# Reading a minibinder interface on RNA pyrophosphohydrolase

A lone tyrosine stands out among the charged and aliphatic side chains at this site on our target, RNA pyrophosphohydrolase from Bacillaceae. Facing it is a helical minibinder of 94 residues.

Target: MRRRSAAVIIENRKVALIKRTREQRRYYVFPGGGIEDGENPEQAAVREVYEELGVHVRIIKLFDTINFDGKQYYFAAEIISGEFATGLGEEYTNSSRNRGTYQPVWIGLDELIYLDVRPGEIVEKLIDKQS

Starting binder: QTKKRKLIRALRRFYNYFNSFDGDEEEEEAFKEKAKELRDLIFGPLSDGKGKVSKKQIDKIKKVMEEMMEIFGLNDEEDEEIIDEFLEELREAQ

Predicted structure:
């Protein structure tokens, strides 16, 4: 059983995601990862957000859960301190010419519908709540 | 709400069809403009509470979807099937 936790962080009508490139496909995922022994799902989300985004968050509430090869928790969260890894977006510019594979980004809520954001169940709920 | 969620899912499926095609900057901008137009056509009546999307409006939606396919030179039978699948979902959501 593989339990995972992730965070839905929204500021200024943008959501924090991780942009990934794999085998010529670009897709986006919510920051998160596996729940370790001795921590609850909320603690895992906070830890994973710090590891991946460099920020400390406060959990607001459980946004949703998904059952796929183990339970996955998605928490609404807000940044309380730290510095978001905003420089990574600039590294992805044409000047780098790198095959960037992994970077934190802010994506506009109005853009989510036409991007490959995973999992679909979570992003669809988020888009639905915009109206 | 359930009807709106199904439409969002169907529309995401339509847009994700294009994620495997690399476009240049001009093609990506044209796609984005058309996607915005499509969103307004589909959700305008539903968000305003004005009722069902008319047949004339469905024809406009189809035309915009065809224009989006044309941006990337997509005009095969499979490309038309993607549009038809969405339009069926749209009609069922009425």
């Amino acid at each position: 059983m593989r339990r995972r936790s992730a965070a839905v962080i929204i500021e200024n009508r943008k959501v924090a995601l991780i942009k990934r490139t794999r085998e010529q496909r670009r897709y986006y995922v919510f920051p998160g990862g596996g729940i370790e022994d001795g921590e609850n799902p909320e603690q895992a989300a906070v830890r994973e957000v710090y590891e991946e985004l460099g920020v400390h968050v406060r959990i607001i509430k459980l946004f949703d859960t998904i059952n796929f090869d183990g339970k996955q928790y998605y928490f609404a969260a807000e940044i309380i301190s730290g510095e978001f890894a905003t420089g990574l977006g600039e590294e992805y510019t044409n000047s780098s010419r790198n095959r960037g594979t992994y970077q934190p980004v802010w994506i506009g809520l109005d853009e989510l519908i036409y991007l490959d954001v995973r999992p679909g169940e979570i992003v669809e709920k988020l888009i639905d709540k915009q109206s | 709400q359930t009807k709106k969620r199904k439409l969002i899912r169907a529309l995401r499926r339509f847009y994700n069809y294009f994620n495997s095609f690399d476009g240049d900057e001009e093609e990506e901008e044209a796609f984005k403009e058309k996607a915005k137009e499509l969103r307004d056509l589909i959700f305008g009546p539903l968000s305003d509470g004005k009722g069902k999307v008319s047949k004339k409006q469905i024809d406009k939606i189809k035309k915009v979807m065809e224009e989006m396919m044309e941006i990337f030179g997509l005009n095969d039978e499979e490309d038309e099937e993607i549009i038809d699948e969405f339009l069926e979902e749209l009609r069922e959501a009425q």

Nothing here is measured: the structures are predicted, and each outcome reflects a model's assessment of the variant's interface.

Residues numbered above 100 belong to the target; the others are the binder's unless stated. Initially, binder helix 1 pairs Lys4 and Arg5 with Asp128, and Arg9 and Arg12 with Glu124. Ile8 lies against Ile127, Leu11 against Ile113, and Tyr15 against Ile113 and Tyr114. Each step is compared with the parent sequence, the best design so far.

## Step 1: Arg5Lys

Problem: Can lysine stand in for arginine on helix 1?

Solution: The substitution is computed to be unfavorable and is dropped. Arg5 lies against Glu124 and Lys125 and salt-bridges Asp128, whereas lysine finds no lasting partner. New contacts elsewhere do not compensate, suggesting that charge alone is insufficient here.

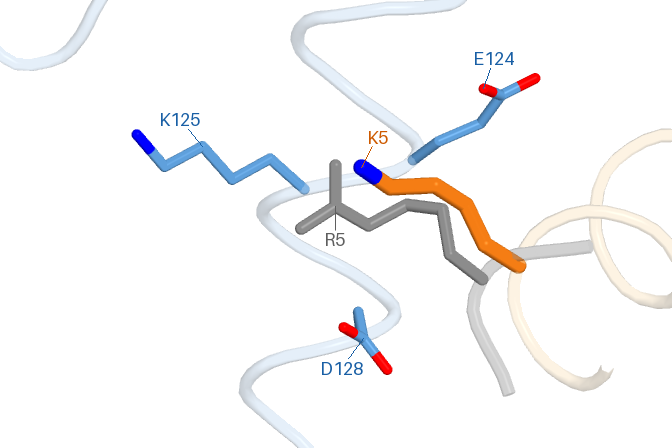
Arg5Lys, old side chain gray and new orange, with target Glu124, Lys125 and Asp128 in blue. The close-ups each come from a single predicted structure, whose polar contacts are dashed; the discussion ignores those that don't recur across predictions.

## Step 2: Asn19Asp/Ala35Ser

Problem: What follows from an acid on helix 1 and a hydroxyl on helix 2?

Solution: The computed effect is strongly unfavorable. Both original residues graze Tyr114, and Asn19 also grazes Asp116. The variant has no reliable placement; repulsion from Asp116 is one possible cause.

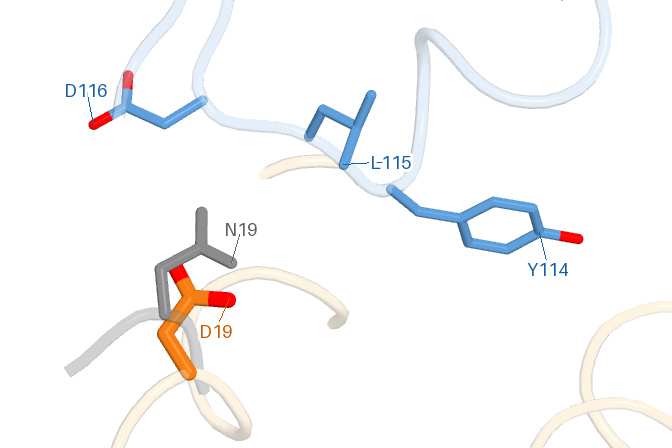
Asn19Asp beside target Tyr114, Leu115 and Asp116.

## Step 3: Lys32Phe/Arg39Lys

Problem: How does helix 2 fare with an aromatic ring and a shorter base?

Solution: Computed to be strongly favorable, this pair enters the parent sequence. Arg39 only brushes Asp110, but Lys39 settles against Ile113 and Tyr114, plausibly using its hydrocarbon stem. Phe32 touches Tyr114 less than Lys32 does, and Asn16 gains contact with Asp116. Neither substitution can be credited alone.

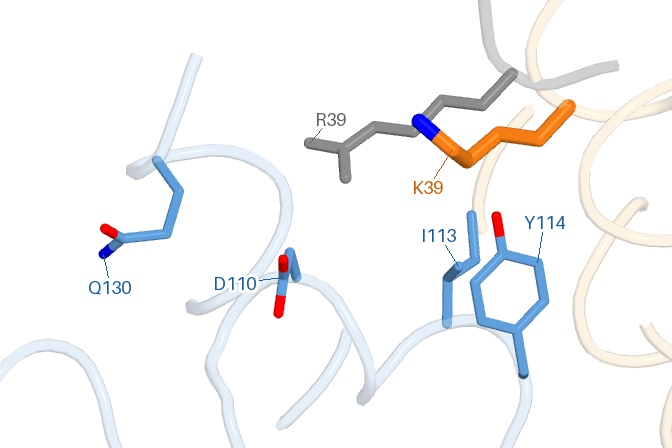
Arg39Lys with target Asp110, Ile113 and Tyr114.

## Step 4: Ile8Asn/Asn19Glu

Problem: What if helix 1 becomes more polar?

Solution: The change is computed to be highly unfavorable, leaving no dependable pose. Ile8 nestles among Ile113, Glu124, Ile127 and Asp128, a partly greasy surface that probably suits an amide poorly. Asn19 skims the target's Arg25, Arg26 and Asp116, so glutamate would face mixed charges.

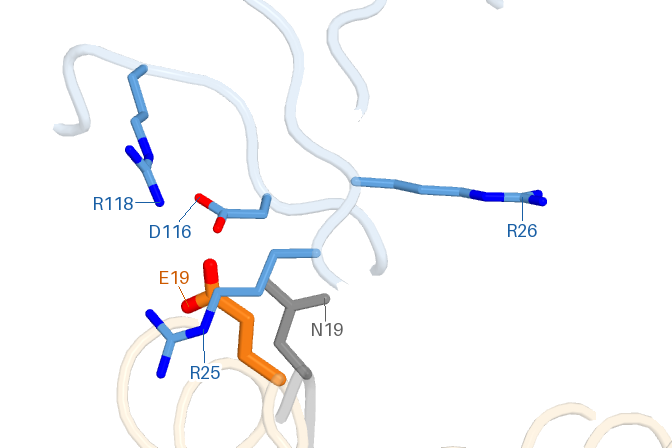
Asn19Glu overlaid on the earlier pose, near target Arg25, Arg26 and Asp116.

## Step 5: Arg5Glu/Lys39Val

Problem: Suppose one positive charge is reversed and another removed?

Solution: This is computed to be very unfavorable, with placement uncertain. Glutamate may repel Asp128, the partner of Arg5, while valine may fall short of Ile113 and Tyr114, which Lys39 reaches.

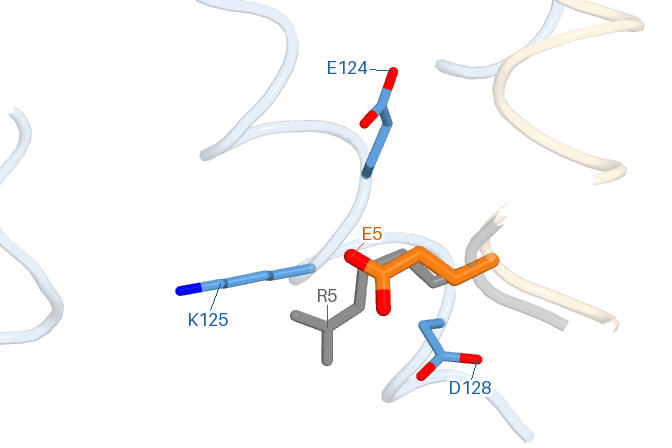
Arg5Glu with target Glu124, Lys125 and Asp128.

## Step 6: Asn16Lys

Problem: Does another positive charge suit helix 1?

Solution: The computed result is unfavorable. Lysine rests against Asp116 just as asparagine does, without forming a salt bridge. The contacts leave the decline unexplained.

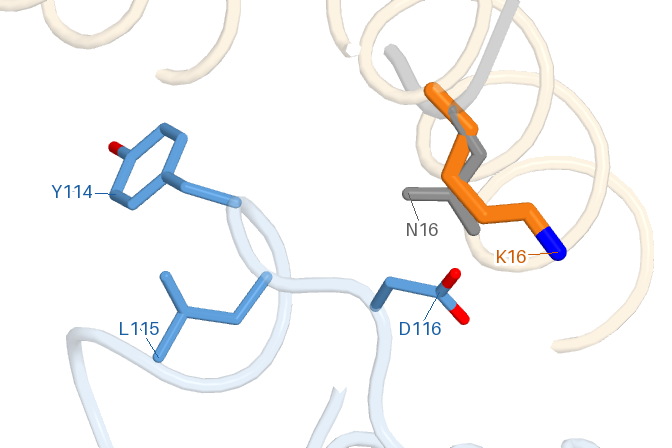
Asn16Lys near target Tyr114, Leu115 and Asp116.

## Step 7: Arg12Ile

Problem: What does a branched hydrocarbon do midway along helix 1?

Solution: Isoleucine is computed to be strongly unfavorable, and no convincing pose emerges. Arg12 lies across Ile113 and Val123, hydrogen-bonds to the Val117 backbone and salt-bridges Glu124. Isoleucine offers neither polar interaction, which likely explains the loss.

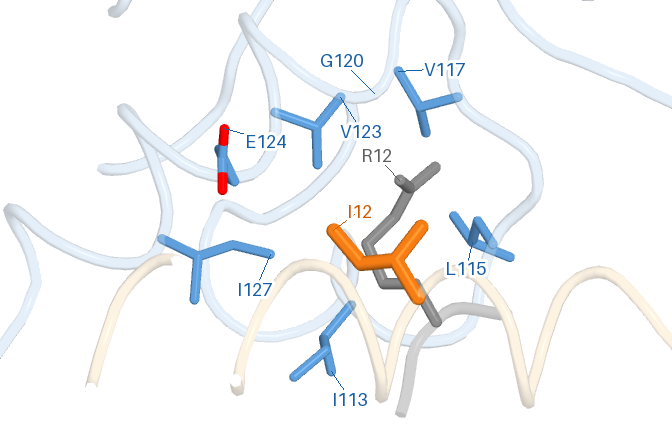
Arg12Ile amid target Ile113, Val117, Val123 and Glu124.

## Step 8: Arg9Asp

Problem: How does a charge reversal one turn earlier fare?

Solution: It is computed to be markedly unfavorable, leaving the binder's position unresolved. Arg9 leans on Glu124 and pairs with its charge; aspartate would presumably repel it.

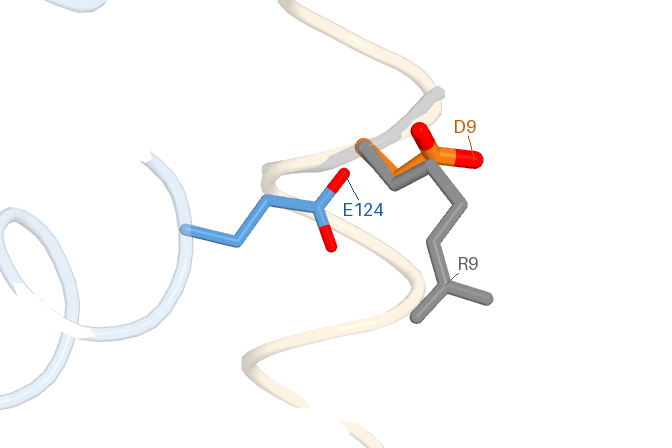
Arg9Asp beside target Glu124.

## Step 9: Arg5Lys/Asn16Met

Problem: What happens when methionine accompanies lysine on helix 1?

Solution: Together they are computed to be unfavorable. Met16 adds Leu115 to the Asp116 contact, but Lys5 only grazes Asp128. Arg12 gains a hydrogen bond to the Leu115 backbone while losing its Glu124 salt bridge. The lost charge pairs may outweigh the gains.

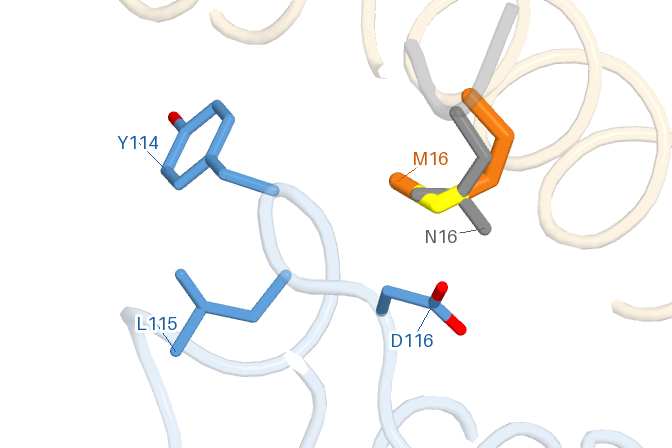
Asn16Met with target Tyr114, Leu115 and Asp116.

## Step 10: Arg5Tyr/Ile8Asn

Problem: Can a ring and an amide serve early in helix 1?

Solution: The computed outcome is strongly unfavorable. Tyr5 covers Glu124, Lys125 and Asp128 without a salt bridge, Asn8 retains only Ile127, and Arg9 loses its bridge to Glu124. Both charge pairing and nonpolar packing appear to suffer.

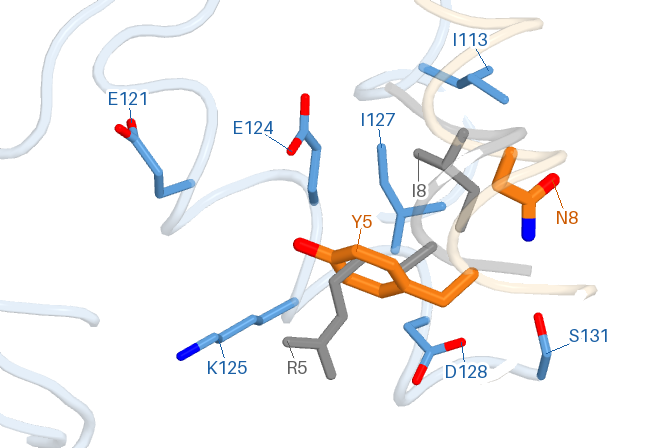
Arg5Tyr/Ile8Asn facing target Ile113, Glu124, Lys125, Ile127 and Asp128.

## Step 11: Pro45Leu

Problem: Does replacing a proline in helix 2 matter?

Solution: Leucine is computed to be favorable and joins the parent sequence. Neither residue steadily touches the target, although Lys4 now lies against Asp128 and hydrogen-bonds to its backbone. Leucine restores a backbone NH and may steady the helix, an indirect effect.

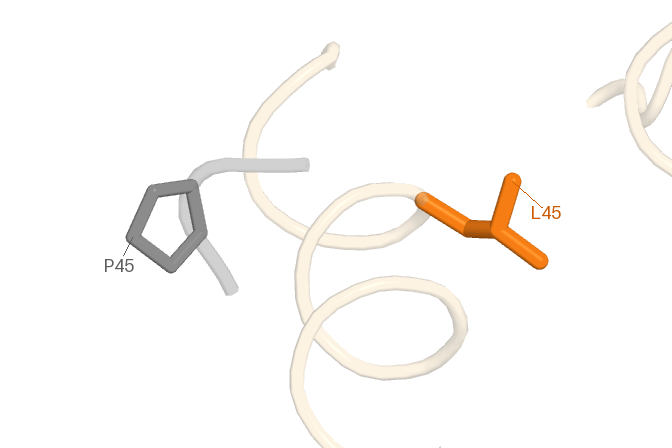
Pro45Leu, with the old binder overlaid on the new pose and no target residue nearby.

## Step 12: Ile8Tyr/Lys36Leu

Problem: What comes of more bulk on helix 1 and less charge on helix 2?

Solution: The pair is computed to be unfavorable. Tyr8 gains Gly120, Val123 and a hydrogen bond to the Val117 backbone but leaves Asp128, while position 36 moves from Tyr114 to Leu115. The binder sits differently, perhaps to accommodate the ring.

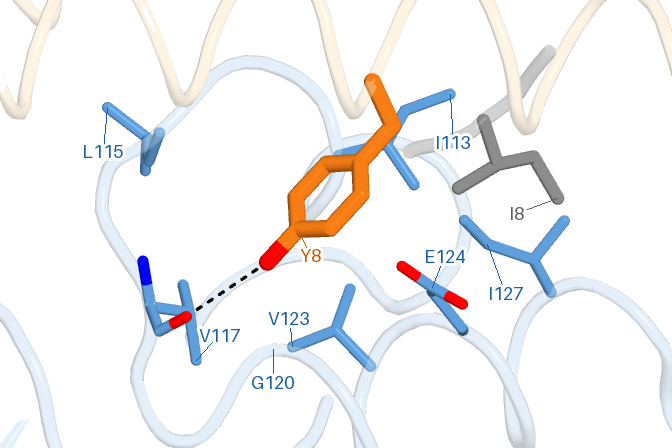
Ile8Tyr among target Ile113, Val117, Gly120, Val123 and Ile127.

## Step 13: Asn16Lys/Asp22Ile

Problem: What if lysine at 16 comes with a nonpolar loop residue?

Solution: The effect is computed to be roughly neutral, so the parent sequence stays. Position 16 keeps Asp116, and neither residue at 22 holds the target. New contacts, Arg5 with Glu124 and Phe32 with Leu115, bring no clear advantage.

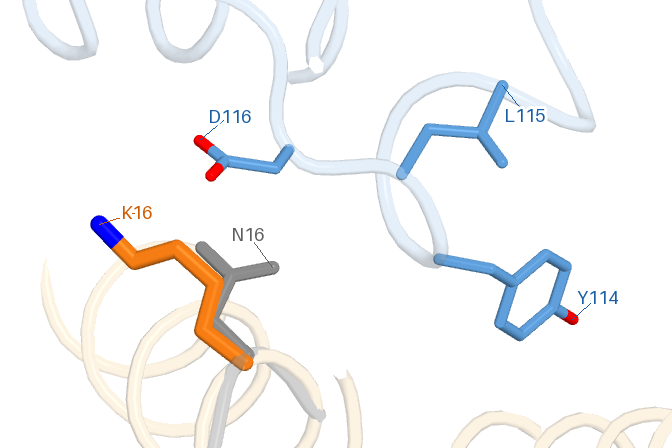
Asn16Lys beside target Tyr114, Leu115 and Asp116.

## Step 14: Phe31Tyr/Ala93Ile

Problem: How do larger side chains on helices 2 and 4 fare?

Solution: They are computed to be favorable, and both are carried forward. Neither position engages the target before or after, yet Arg5 gains Glu124 and Asp22 salt-bridges the target's Arg26. A subtle shift in the fold could be responsible, arising from either substitution or both.

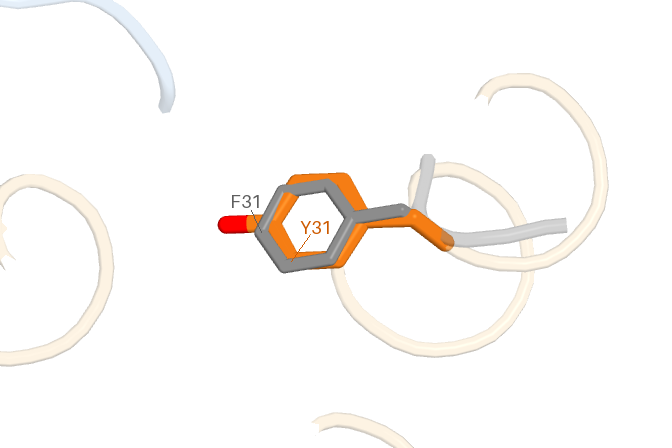
Phe31Tyr, with no target residue close enough to draw.

## Step 15: Arg12Val/Lys39Val

Problem: Can valines replace long bases on helices 1 and 2?

Solution: The exchange is computed to be highly unfavorable, with no trustworthy pose. Valine cannot reproduce Arg12's bonds to Val117 and Glu124, and may miss Lys39's partners, Ile113 and Tyr114. Step 7 suggests that losing Arg12 could suffice.

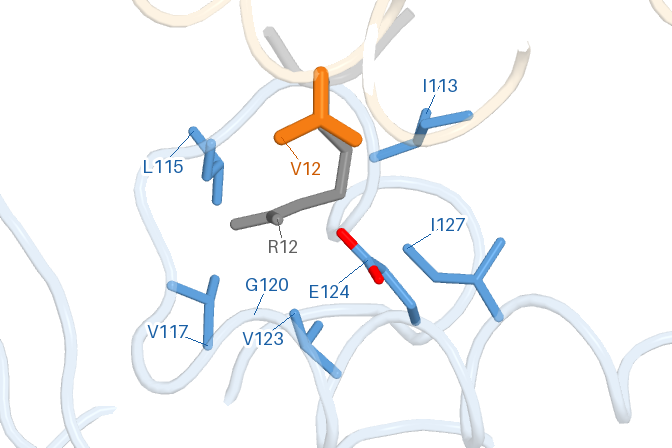
Arg12Val overlaid on the earlier pose, with target Ile113, Val117, Val123 and Glu124.

## Step 16: Asn16Phe

Problem: Does an aromatic ring suit position 16?

Solution: Phenylalanine is computed to be unfavorable. It touches Leu115 as well as Asp116, but Arg12 leaves Val123 and Asp22 loses its bridge to target Arg26. The bulk may disturb neighboring interactions.

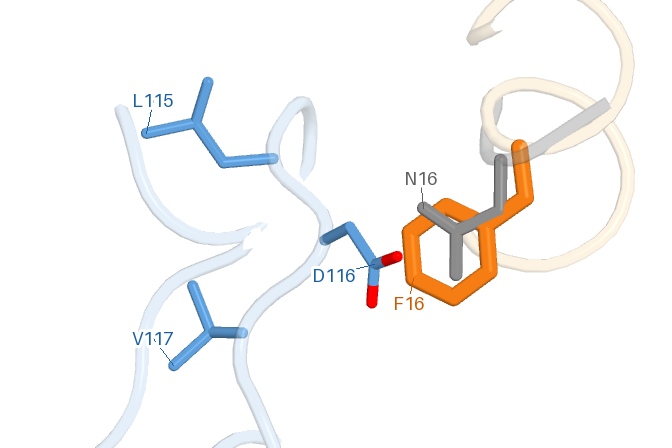
Asn16Phe near target Leu115, Asp116 and Val117.

## Step 17: Asn16Lys/Ala35Gly

Problem: What if lysine at 16 is paired with glycine in helix 2?

Solution: An unfavorable change is computed. Position 16 still meets Asp116, but glycine lacks the methyl that Ala35 rests on Tyr114, and Ile8 loses Ile113. Glycine may loosen the helix, though lysine alone is also costly in step 6.

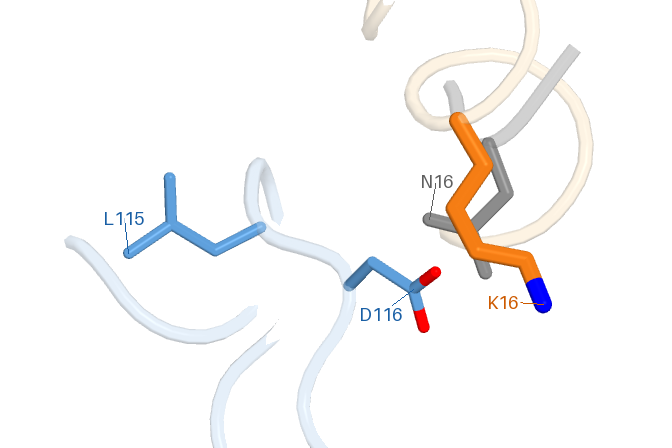
Asn16Lys with target Leu115 and Asp116.

## Step 18: Arg5Asn/Lys39Leu

Problem: How do uncharged residues serve at positions 5 and 39?

Solution: They are computed to be strongly unfavorable, and the binder cannot be placed reliably. Asparagine lacks the charge that Arg5 offers Asp128, and branched leucine may fit Ile113 and Tyr114 less well than lysine. Their effects cannot be separated.

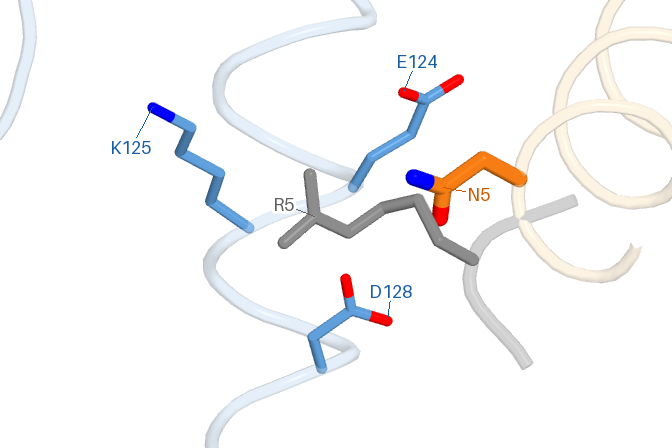
Arg5Asn beside target Glu124, Lys125 and Asp128.

## The resulting design

The best design carries Phe31Tyr/Lys32Phe/Arg39Lys/Pro45Leu/Ala93Ile. Its interface is confidently predicted and is computed to be far more favorable than the starting one.

Final binder: QTKKRKLIRALRRFYNYFNSFDGDEEEEEAYFEKAKELKDLIFGLLSDGKGKVSKKQIDKIKKVMEEMMEIFGLNDEEDEEIIDEFLEELREIQ

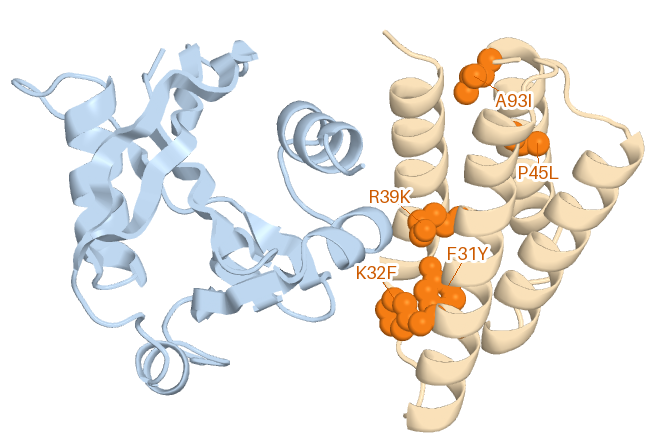
The final complex, target pale blue and binder pale orange, with side chains that differ from the start as orange spheres.

## What this target wants

The predictions favor a helix presenting arginines to the target's acids: Arg5 to Asp128, and Arg9 and Arg12 to Glu124, with Arg12 also reaching the Val117 backbone. Between them, a moderately sized nonpolar residue, Ile8, meets Ile113 and Ile127. No tested replacement improves on the small, neutral Asn16 beside Asp116.

Around Ile113 and Tyr114, the modelled packing comes from Leu11, Tyr15, Phe32, Ala35, Lys36 and Lys39, while Asp22 pairs with target Arg26. Substitutions away from the interface can also help, presumably through the fold.

The predictions disfavor replacing those arginines, even with lysine at 5, and adding bulk at 16. Asparagine or tyrosine at 8, acids at 19, and valine or leucine at 39 also look best avoided, although each is tested only alongside another substitution.